The target was coenzyme PQQ synthesis protein D (PqqD) from Clostridium.

Target sequence: MEFQNQQLVKWECNNWYIREDKLIQICTQDGGSVILNPVFSNIWVNINYEITLEELWNKVKDSVTWNQFENTIEELKLYNLIYIIDVEDEFNLIFG

Starting nanobody (VHH) sequence: QVQLQESGGGLVQPGGSLRLSCAASGLTISTNNMGWFRQAPGKEREFVAMISGRTGLTDYADSVKGRFTISRDNGKNTVYLQMDSLKPEDTAVYYCAATSYPVGFIIRESDVDSWGQGTQVTVSS

Structure prediction before any mutation:
């Protein structure tokens, strides 16, 4: 399995914390909050603001399957909790 | 109008199996998150399983992992819960649920947008 090293995963929301039960709680902009299940929480914390998809997978692969990883990324992206950006697109944003 | 109609409940011996069905109308299950909750007498409704309409991701309560399987047939707009290795503790009214709340998040009954009427499952000798 291969990733392109040019894709970065970033948190969209930075207002979150680790609960006593070790699950991640994210405070949404509408004043609500959501709690991630154990698989999602493990992947979330390893983003650490930003990380490449390949590095993130390497950090969690002993704890989750590839299918769990891929599905977590897609769901988090779908609900606008993370975003994925090409390094080239980030370059254009900074210098364009 | 959204309607969720459960079927397939009944009486079964411990160790037995049942398959619940939830026929949906007024919504498309391929673009909604669908799931099952259950309520035992004197208890609050609790999460059992969910499936994401868009991605097919599933999530299960710890008490049913490895024994229950959620699945769907988009052509029939129907969600299923295959329940194997049933225990007396699984005795409850089972409710189909539809929601926009994400699979992979801890969901509570207040996060559900639409409920079915429920089907009784009784596991007893």
């Amino acid at each position: 399995m291969e990733f392109q090293n040019q894709q970065l995963v970033k948190w969209e929301c930075n207002n979150w914390y680790i609960r006593e039960d070790k699950l991640i709680q994210i405070c949404t902009q509408d004043g609500g909050s959501v709690i991630l299940n154990p698989v999602f929480s493990n992947i979330w914390v390893n983003i650490n603001y930003e990380i490449t998809l390949e590095e993130l997978w390497n950090k969690v692969k002993d704890s989750v399957t590839w299918n769990q990883f891929e599905n977590t990324i897609e769901e988090l992206k779908l609900y606008n909790l993370i975003y994925i950006i090409d390094v080239e697109d980030e370059f254009n944003l900074i210098f364009g | 109008q959204v309607q969720l109609q459960e079927s397939g409940g009944g009486l079964v011996q411990p160790g037995g199996s049942l398959r619940l069905s939830c026929a949906a109308s007024g919504l498309t299950i391929s673009t909604n998150n669908m799931g099952w909750f259950r309520q035992a007498p004197g208890k609050e409704r609790e999460f059992v399983a969910m499936i994401s309409g868009r991605t097919g991701l599933t999530d299960y309560a710890d008490s049913v992992k490895g024994r229950f399987t959620i699945s769907r047939d988009n052509g029939k707009n129907t969600v299923y819960l295959q329940m194997d290795s049933l225990k007396p503790e699984d005795t409850a009214v089972y409710y189909c649920a539809a929601t926009s709340y994400p699979v992979g998040f801890i969901i509570r009954e207040s996060d559900v947008d639409s409920w079915g009427q429920g089907t009784q499952v009784t596991v007893s000798s």

All structures and binding outcomes described here were computed predictions, not measurements.

## Mutant 1: I106E

In the nanobody's CDR3 loop, I106E replaced an isoleucine that lay against target L23, I35 and N37 and shared a backbone hydrogen bond with I35. The variant showed greatly reduced predicted binding, so the starting design remained the running best.

No reliable bound structure emerged. Glutamate can make the same backbone bond, so the likely problem was its side chain, whose charge is costly to bury beside leucine and isoleucine.

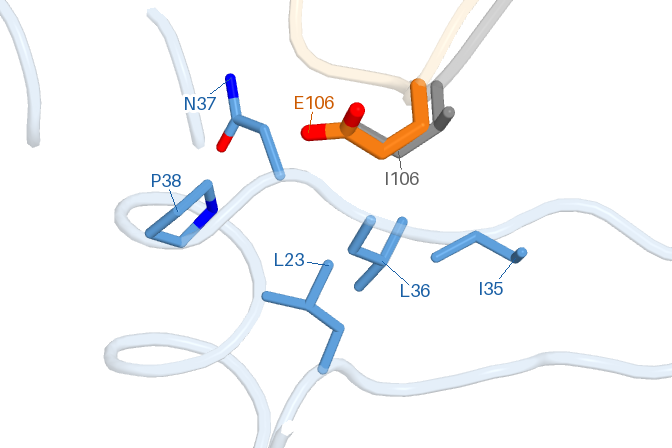
I106E near target L23, I35 and N37, with the old side chain in gray, the new one in orange and target residues in blue. Throughout, dashed lines are the polar contacts of just the one model drawn; the text goes by what most predictions agree on, which may be fewer bonds.

## Mutant 2: S52P/P102I/F105Y

Before S52P/P102I/F105Y, S52 in CDR2 hydrogen-bonded to target E75. In CDR3, P102 rested on target Y79, and F105 on target V34, L36, F40 and L81. The variant was predicted to bind far less avidly than the running best and was dropped.

Its position on the target was uncertain. Proline removed a hydrogen-bonding side chain and tyrosine brought a hydroxyl toward a nonpolar patch, but any of the edits could have been responsible.

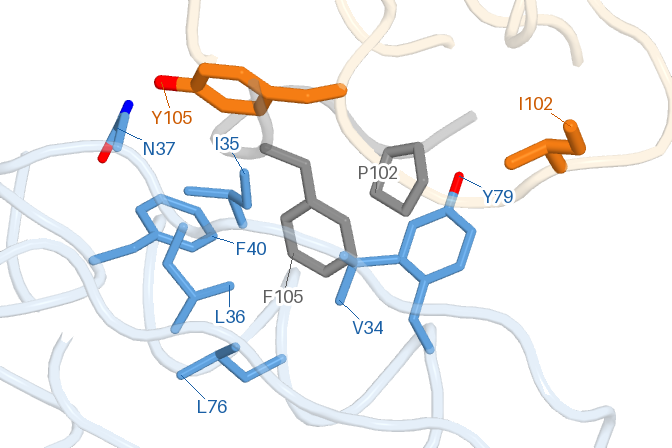
F105Y and P102I laid onto the earlier design's pose, near target V34, L36, F40 and Y79.

## Mutant 3: F105M

F105M changed only the CDR3 phenylalanine that touched target V34, L36, F40 and L81. With this edit, the running best was predicted to be outperformed, and the mutant took its place.

M105 kept the contacts with target V34 and L36 but not those with F40 and L81, so the contacts alone did not explain the gain. Methionine is hydrophobic and flexible, and it may have fitted the patch more easily than a rigid ring.

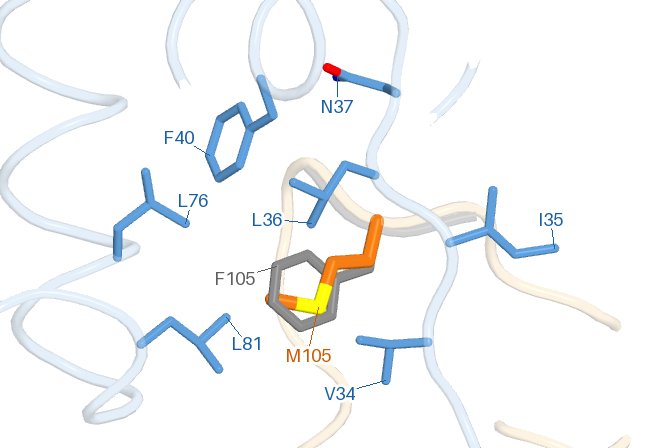
F105M among target V34, L36, F40 and L81.

## Mutant 4: Y101G

Y101G removed a CDR3 side chain that leaned on target V34. Predicted affinity declined sharply, and the tyrosine was kept.

The complex could no longer be modelled with confidence. Glycine offers almost no packing surface and gives the backbone more freedom, so the edit may have both removed a contact and loosened the loop.

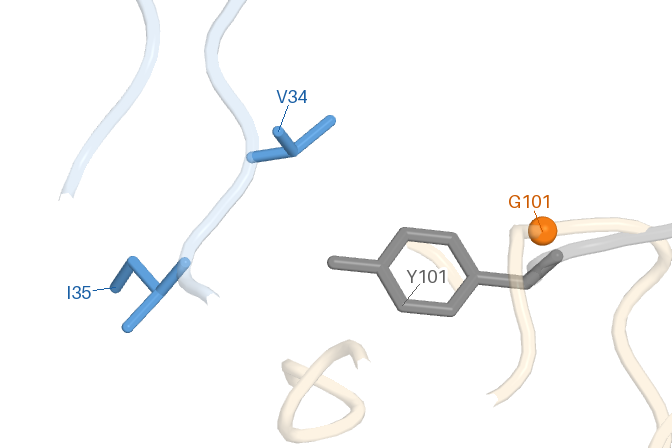
Y101G beside target V34 and I35.

## Mutant 5: L57H/P102W/V103N

L57H/P102W/V103N altered CDR2 L57, which touched target F40, N71 and E75, along with CDR3 P102, which met target Y79, and V103, which only grazed target F40 and E75. The variant showed much weaker computed binding than the running best and was discarded.

No dependable pose was found. More polar side chains near target F40, or a bulky tryptophan replacing a compact proline, could have spoiled the fit, though these effects were not separated.

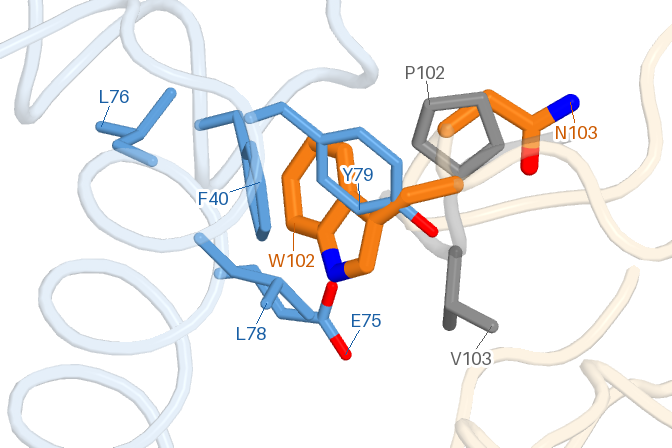
P102W and V103N laid onto the earlier design's pose, near target F40, E75 and Y79.

## Mutant 6: S52Y/R54M/G104H

S52Y/R54M/G104H replaced CDR2 S52, hydrogen-bonded to target E75, and CDR2 R54, which lay against target L78. It also replaced CDR3 G104, whose backbone bonded to that of target N37. The variant was expected to bind far less avidly than the running best, which stayed unchanged.

The new contacts could not be established. Large rings at the formerly small binder positions 52 and 104 made crowding a plausible cause.

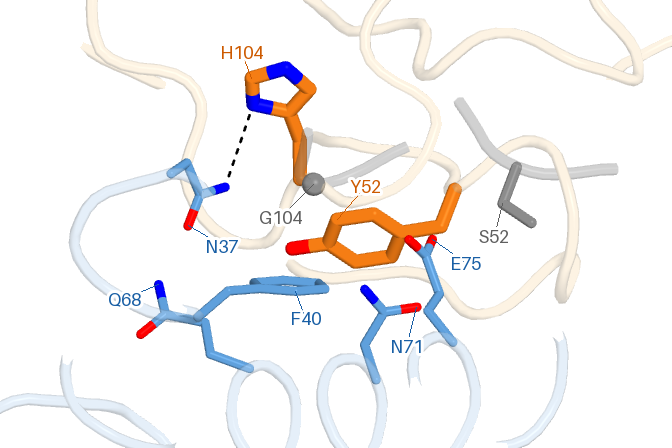
G104H and S52Y near target N37, F40, N71 and E75.

## Mutant 7: R108E

R108E reversed the charge of a CDR3 residue that had no consistent contact with the target. In the prediction, the running best was roughly matched as a binder, and the edit was not adopted.

E108 found no steady partner either. In this pose the side chain probably faced solvent, where either charge is easily accommodated.

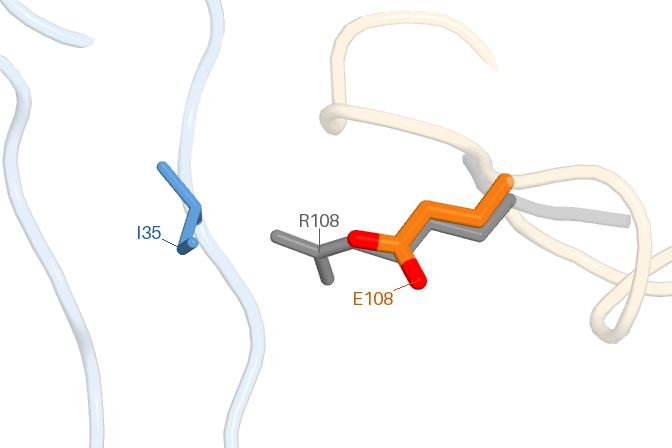
R108E with target I35.

## Mutant 8: S52Q/S100G/G104Y

S52Q/S100G/G104Y changed residues that all made hydrogen bonds: CDR2 S52 to target E75, and CDR3 S100 and G104, through the backbone, to target Y79 and N37 respectively. Modelled affinity fell steeply, and the running best stood.

The mutant had no convincing bound arrangement. Removing a glycine at one loop position and adding one at another may have reshaped CDR3, although the longer side chain at binder position 52 could also have interfered.

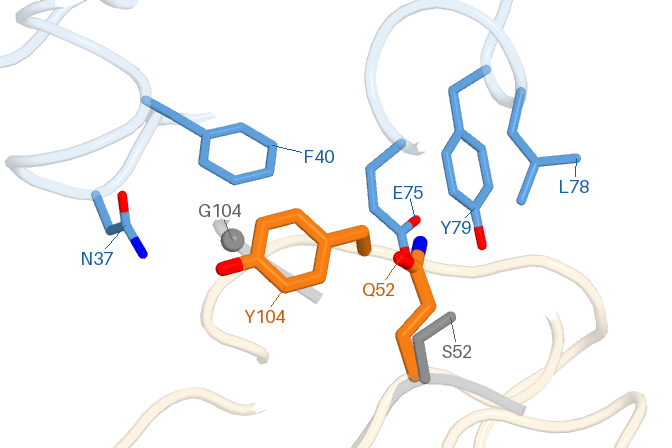
G104Y and S52Q laid onto the earlier design's pose, near target N37, F40 and E75.

## Mutant 9: P102W/G104L/I106T

P102W/G104L/I106T lay entirely within CDR3, where P102 touched target Y79 and the backbones of G104 and I106 paired with target N37 and I35. The variant showed greatly reduced predicted binding and was set aside.

It could not be placed reliably on the target. Backbone pairing requires a close approach, which the added bulk may have blocked, while threonine offered less nonpolar surface than isoleucine.

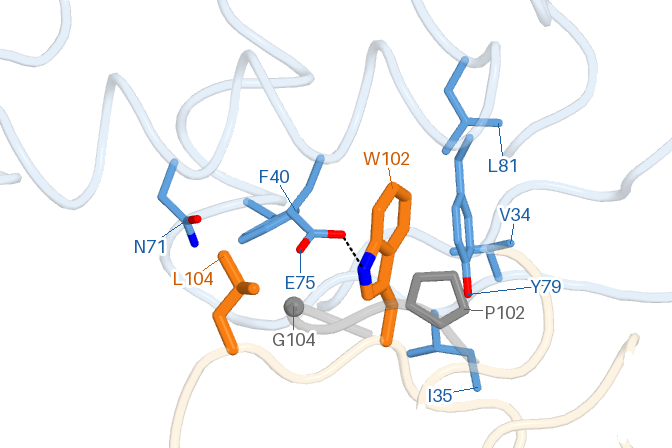
G104L and P102W near target I35, F40, E75 and Y79.

## Mutant 10: S52H/S100Y/I106Y

S52H/S100Y/I106Y put aromatic rings in place of CDR2 S52 and CDR3 S100 and I106, the hydrogen-bond partners of target E75, Y79 and I35 respectively. The variant was predicted to bind much less avidly than the running best, and none of its edits was kept.

No trustworthy complex was obtained. Every edit enlarged a side chain at the interface, which suggested crowding without showing where it arose.

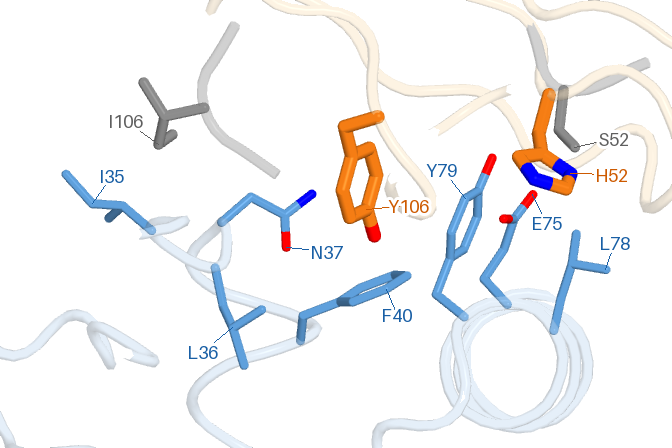
I106Y and S52H laid onto the earlier design's pose, near target I35, N37 and E75.

## Mutant 11: S100K/I107P/R108E

Of the CDR3 residues changed by S100K/I107P/R108E, S100 made a backbone hydrogen bond to target Y79, while I107 and R108 had no lasting target contact. With these edits, the running best was predicted to be outperformed, and all three were carried forward alongside F105M.

K100 kept the backbone bond and added a salt bridge to target D30. P107 only brushed target S33 and V34, but E108 hydrogen-bonded to target Q25 and lay against S33, pairing with its backbone. The pose also shifted. Binder R54 left target L78 for a salt bridge with E75, binder Y101 and P102 gained packing against target Y79 and E75 respectively, and binder N33 and S52 lost their hydrogen bonds.

Since R108E alone had been neutral, the gain probably required at least one of its companions. Lysine may have supplied a charged anchor while proline, which restricts the backbone, positioned E108.

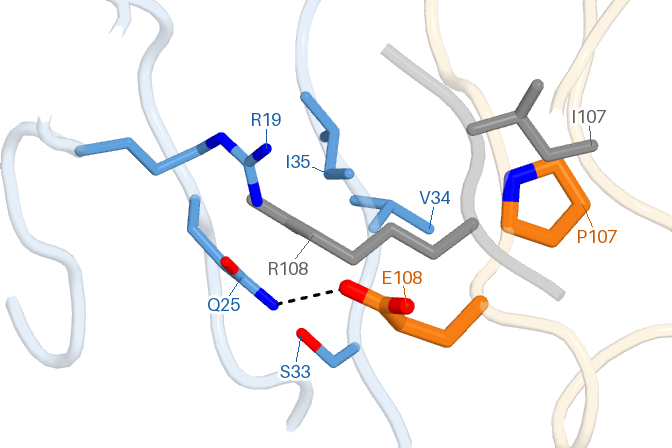
R108E and I107P near target Q25, S33 and V34, with the old binder laid onto the new pose.

## Mutant 12: L57A

L57A shortened a CDR2 leucine that now rested against target N71. Predicted affinity declined, and leucine was retained.

A57 made no steady target contact. Binder I106 gained packing against target I35, L36 and N37, but binder D59 lost its hydrogen bond to N37, and binder E108 lost its bonds to target Q25 and S33. These scattered changes suggested that the leucine helped set how the whole nanobody sat.

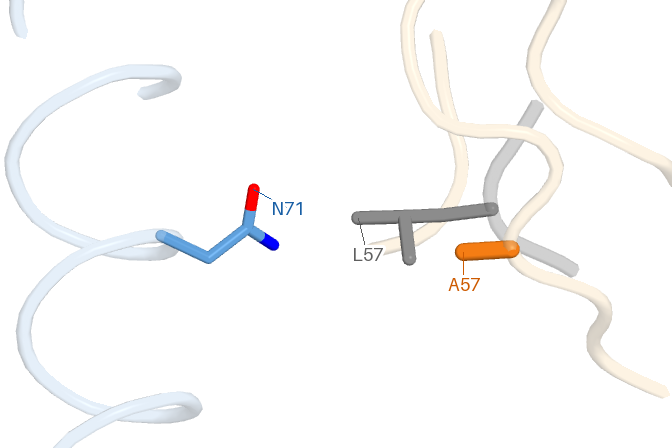
L57A beside target N71.

## Mutant 13: D59S

D59S replaced the CDR2 aspartate that hydrogen-bonded to target N37. The variant showed far weaker modelled binding and was not kept.

Its bound position was unresolved. Serine is shorter and uncharged, and may have failed to reach the target asparagine. L57A had lost the same bond at a smaller cost, however, so the aspartate may also have supported the binder's local structure.

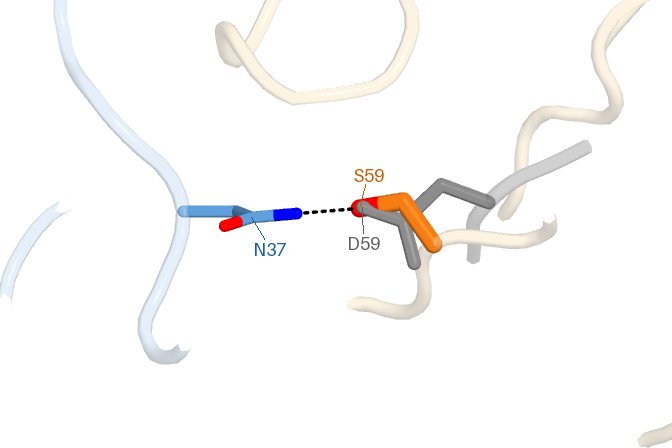
D59S beside target N37.

## Mutant 14: K100F

K100F exchanged the CDR3 lysine that formed a salt bridge with target D30 and a backbone hydrogen bond to target Y79. The variant was expected to bind far less avidly than the running best, so lysine stayed.

F100 made neither interaction and only skimmed target Y79. Binder I106 gained packing against target I35, but binder M105 lost contact with target E75, and binder E108 lost its bonds to target Q25 and S33. A neutral ring cannot complement an aspartate, which supported the idea that the lysine's charge mattered.

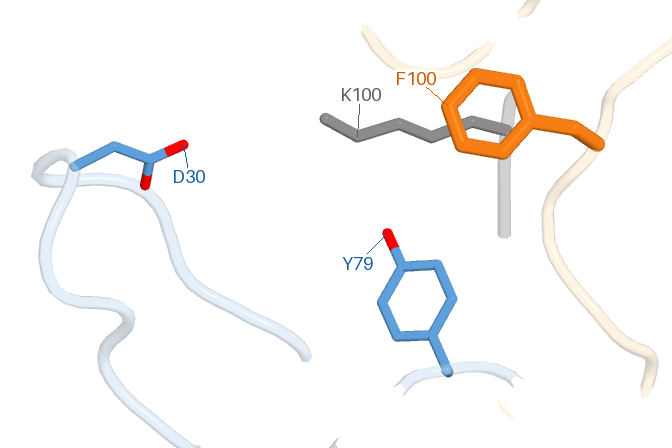
K100F near target D30 and Y79.

## Mutant 15: G104N

G104N added a polar side chain to the CDR3 glycine whose backbone paired with target N37. The running best was predicted to remain the better binder by a wide margin.

The mutant yielded no credible pose. Earlier edits at this position had come in groups, but this one showed that replacing glycine was enough to cause a large predicted loss. The site probably lacked room for a side chain or required backbone angles that favor glycine.

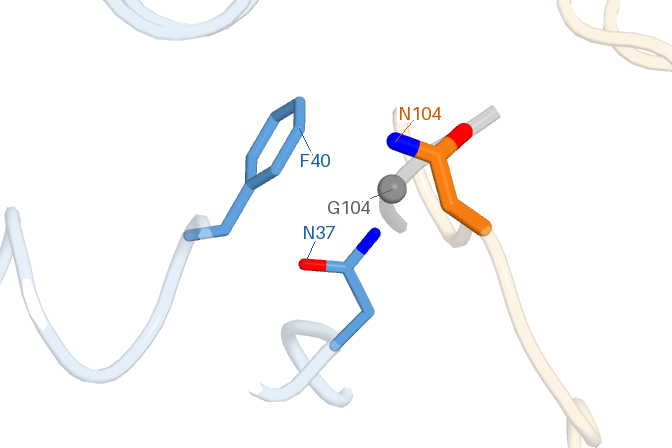
G104N near target N37 and F40.

## Mutant 16: G104S

G104S placed serine at the same CDR3 position, where glycine bonded to the backbone of target N37. Computed affinity dropped sharply, and glycine was kept.

Again the complex was uncertain. That even a small side chain fared so poorly strengthened the inference that the loop needed glycine itself.

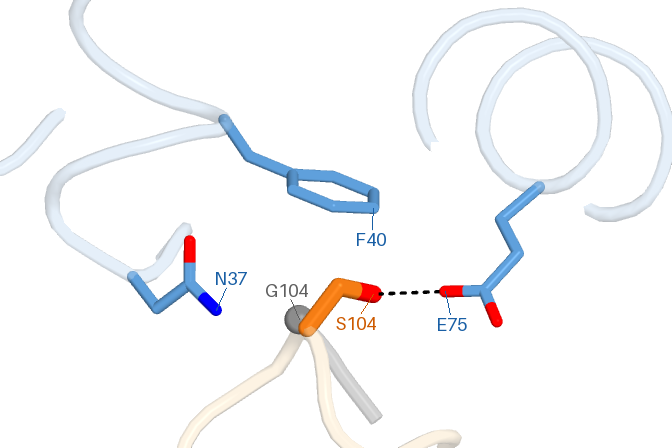
G104S near target N37, F40 and E75.

## Mutant 17: D111S

D111S changed a CDR3 aspartate that touched target G32 and hydrogen-bonded to the backbone of target S33. The variant showed improved predicted binding and became the running best.

S111 preserved the hydrogen bond and gave up the contact with target G32, so no added contact explained the gain. A small neutral hydroxyl may have made the bond at a lower cost in shedding water, or eased repulsion from acidic residues such as target D30.

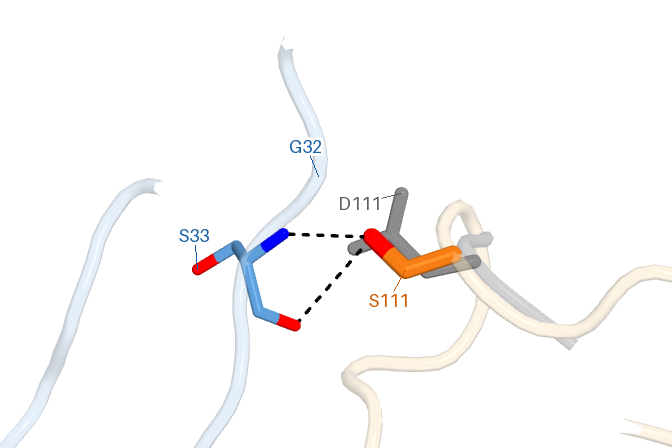
D111S beside target G32 and S33.

## Mutant 18: E108M

E108M replaced the CDR3 glutamate that hydrogen-bonded to target Q25, paired with the backbone of target S33, and lay against S33 and I35. The variant was predicted to bind about as well as the running best, which kept its glutamate.

M108 lost the bond to target Q25 but retained the backbone pairing and packing. Those shared features therefore seemed more important here than charge.

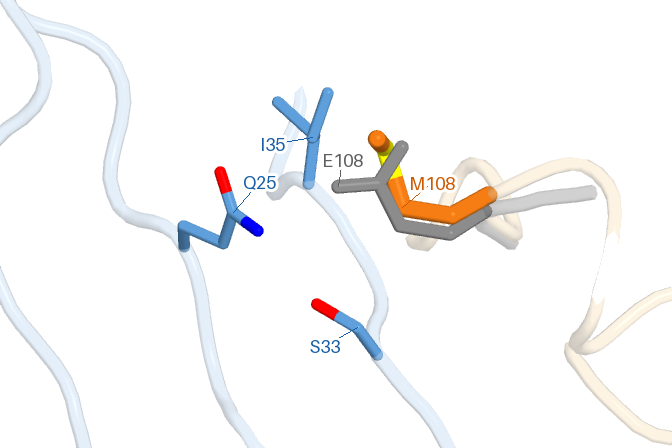
E108M near target Q25, S33 and I35.

## The final design and what the target favored

The overall best design was mutant 17, which carried S100K/F105M/I107P/R108E/D111S. It had a confidently modelled interface and was predicted to bind far better than the starting nanobody.

Final sequence: QVQLQESGGGLVQPGGSLRLSCAASGLTISTNNMGWFRQAPGKEREFVAMISGRTGLTDYADSVKGRFTISRDNGKNTVYLQMDSLKPEDTAVYYCAATKYPVGMIPEESSVDSWGQGTQVTVSS

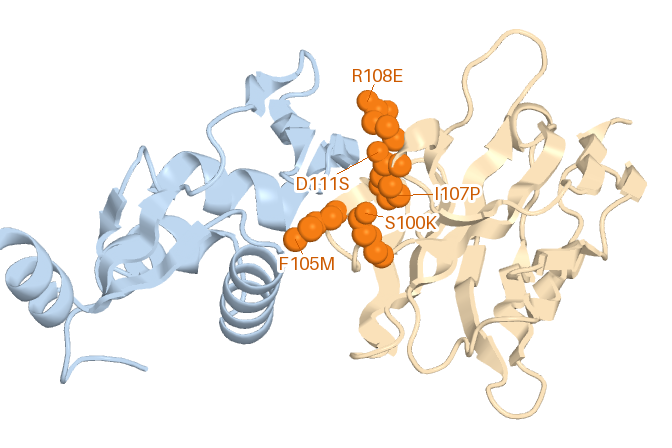
The whole final complex, with the target in pale blue, the binder in pale orange and side chains that differ from the start as orange spheres.

The predictions favored a CDR3 that followed the target's strand and adjoining loop, with binder G104, I106 and E108 pairing backbone to backbone with target N37, I35 and S33. Binder position 104 tolerated none of the replacements for glycine, position 106 strongly preferred isoleucine to glutamate, and position 108 accepted glutamate or methionine. At binder position 111, serine suited the bond to target S33 better than aspartate. The contribution of binder P107 was never isolated.

Beside this strand, the target's nonpolar patch favored methionine over phenylalanine at binder position 105, which in the final complex touched target V34, F40, E75, L76, Y79 and L81. Binder Y101 covered target T28, V34 and Y79 and hydrogen-bonded to T28, while binder P102 rested against target E75 and Y79.

The target's acidic residues were met by positive charges, with binder K100 reaching target D30 and binder R54, never edited alone, reaching target E74 and E75. In CDR2, the predictions also favored keeping leucine at 57 against target N71 and aspartate at 59 for target N37.

The changes they argued against were adding a side chain at binder position 104, placing a negative charge at 106, trading lysine for a nonpolar ring at 100, and trimming 57, 59 or 101. Combinations that put new aromatic rings at contact positions also consistently lowered predicted binding.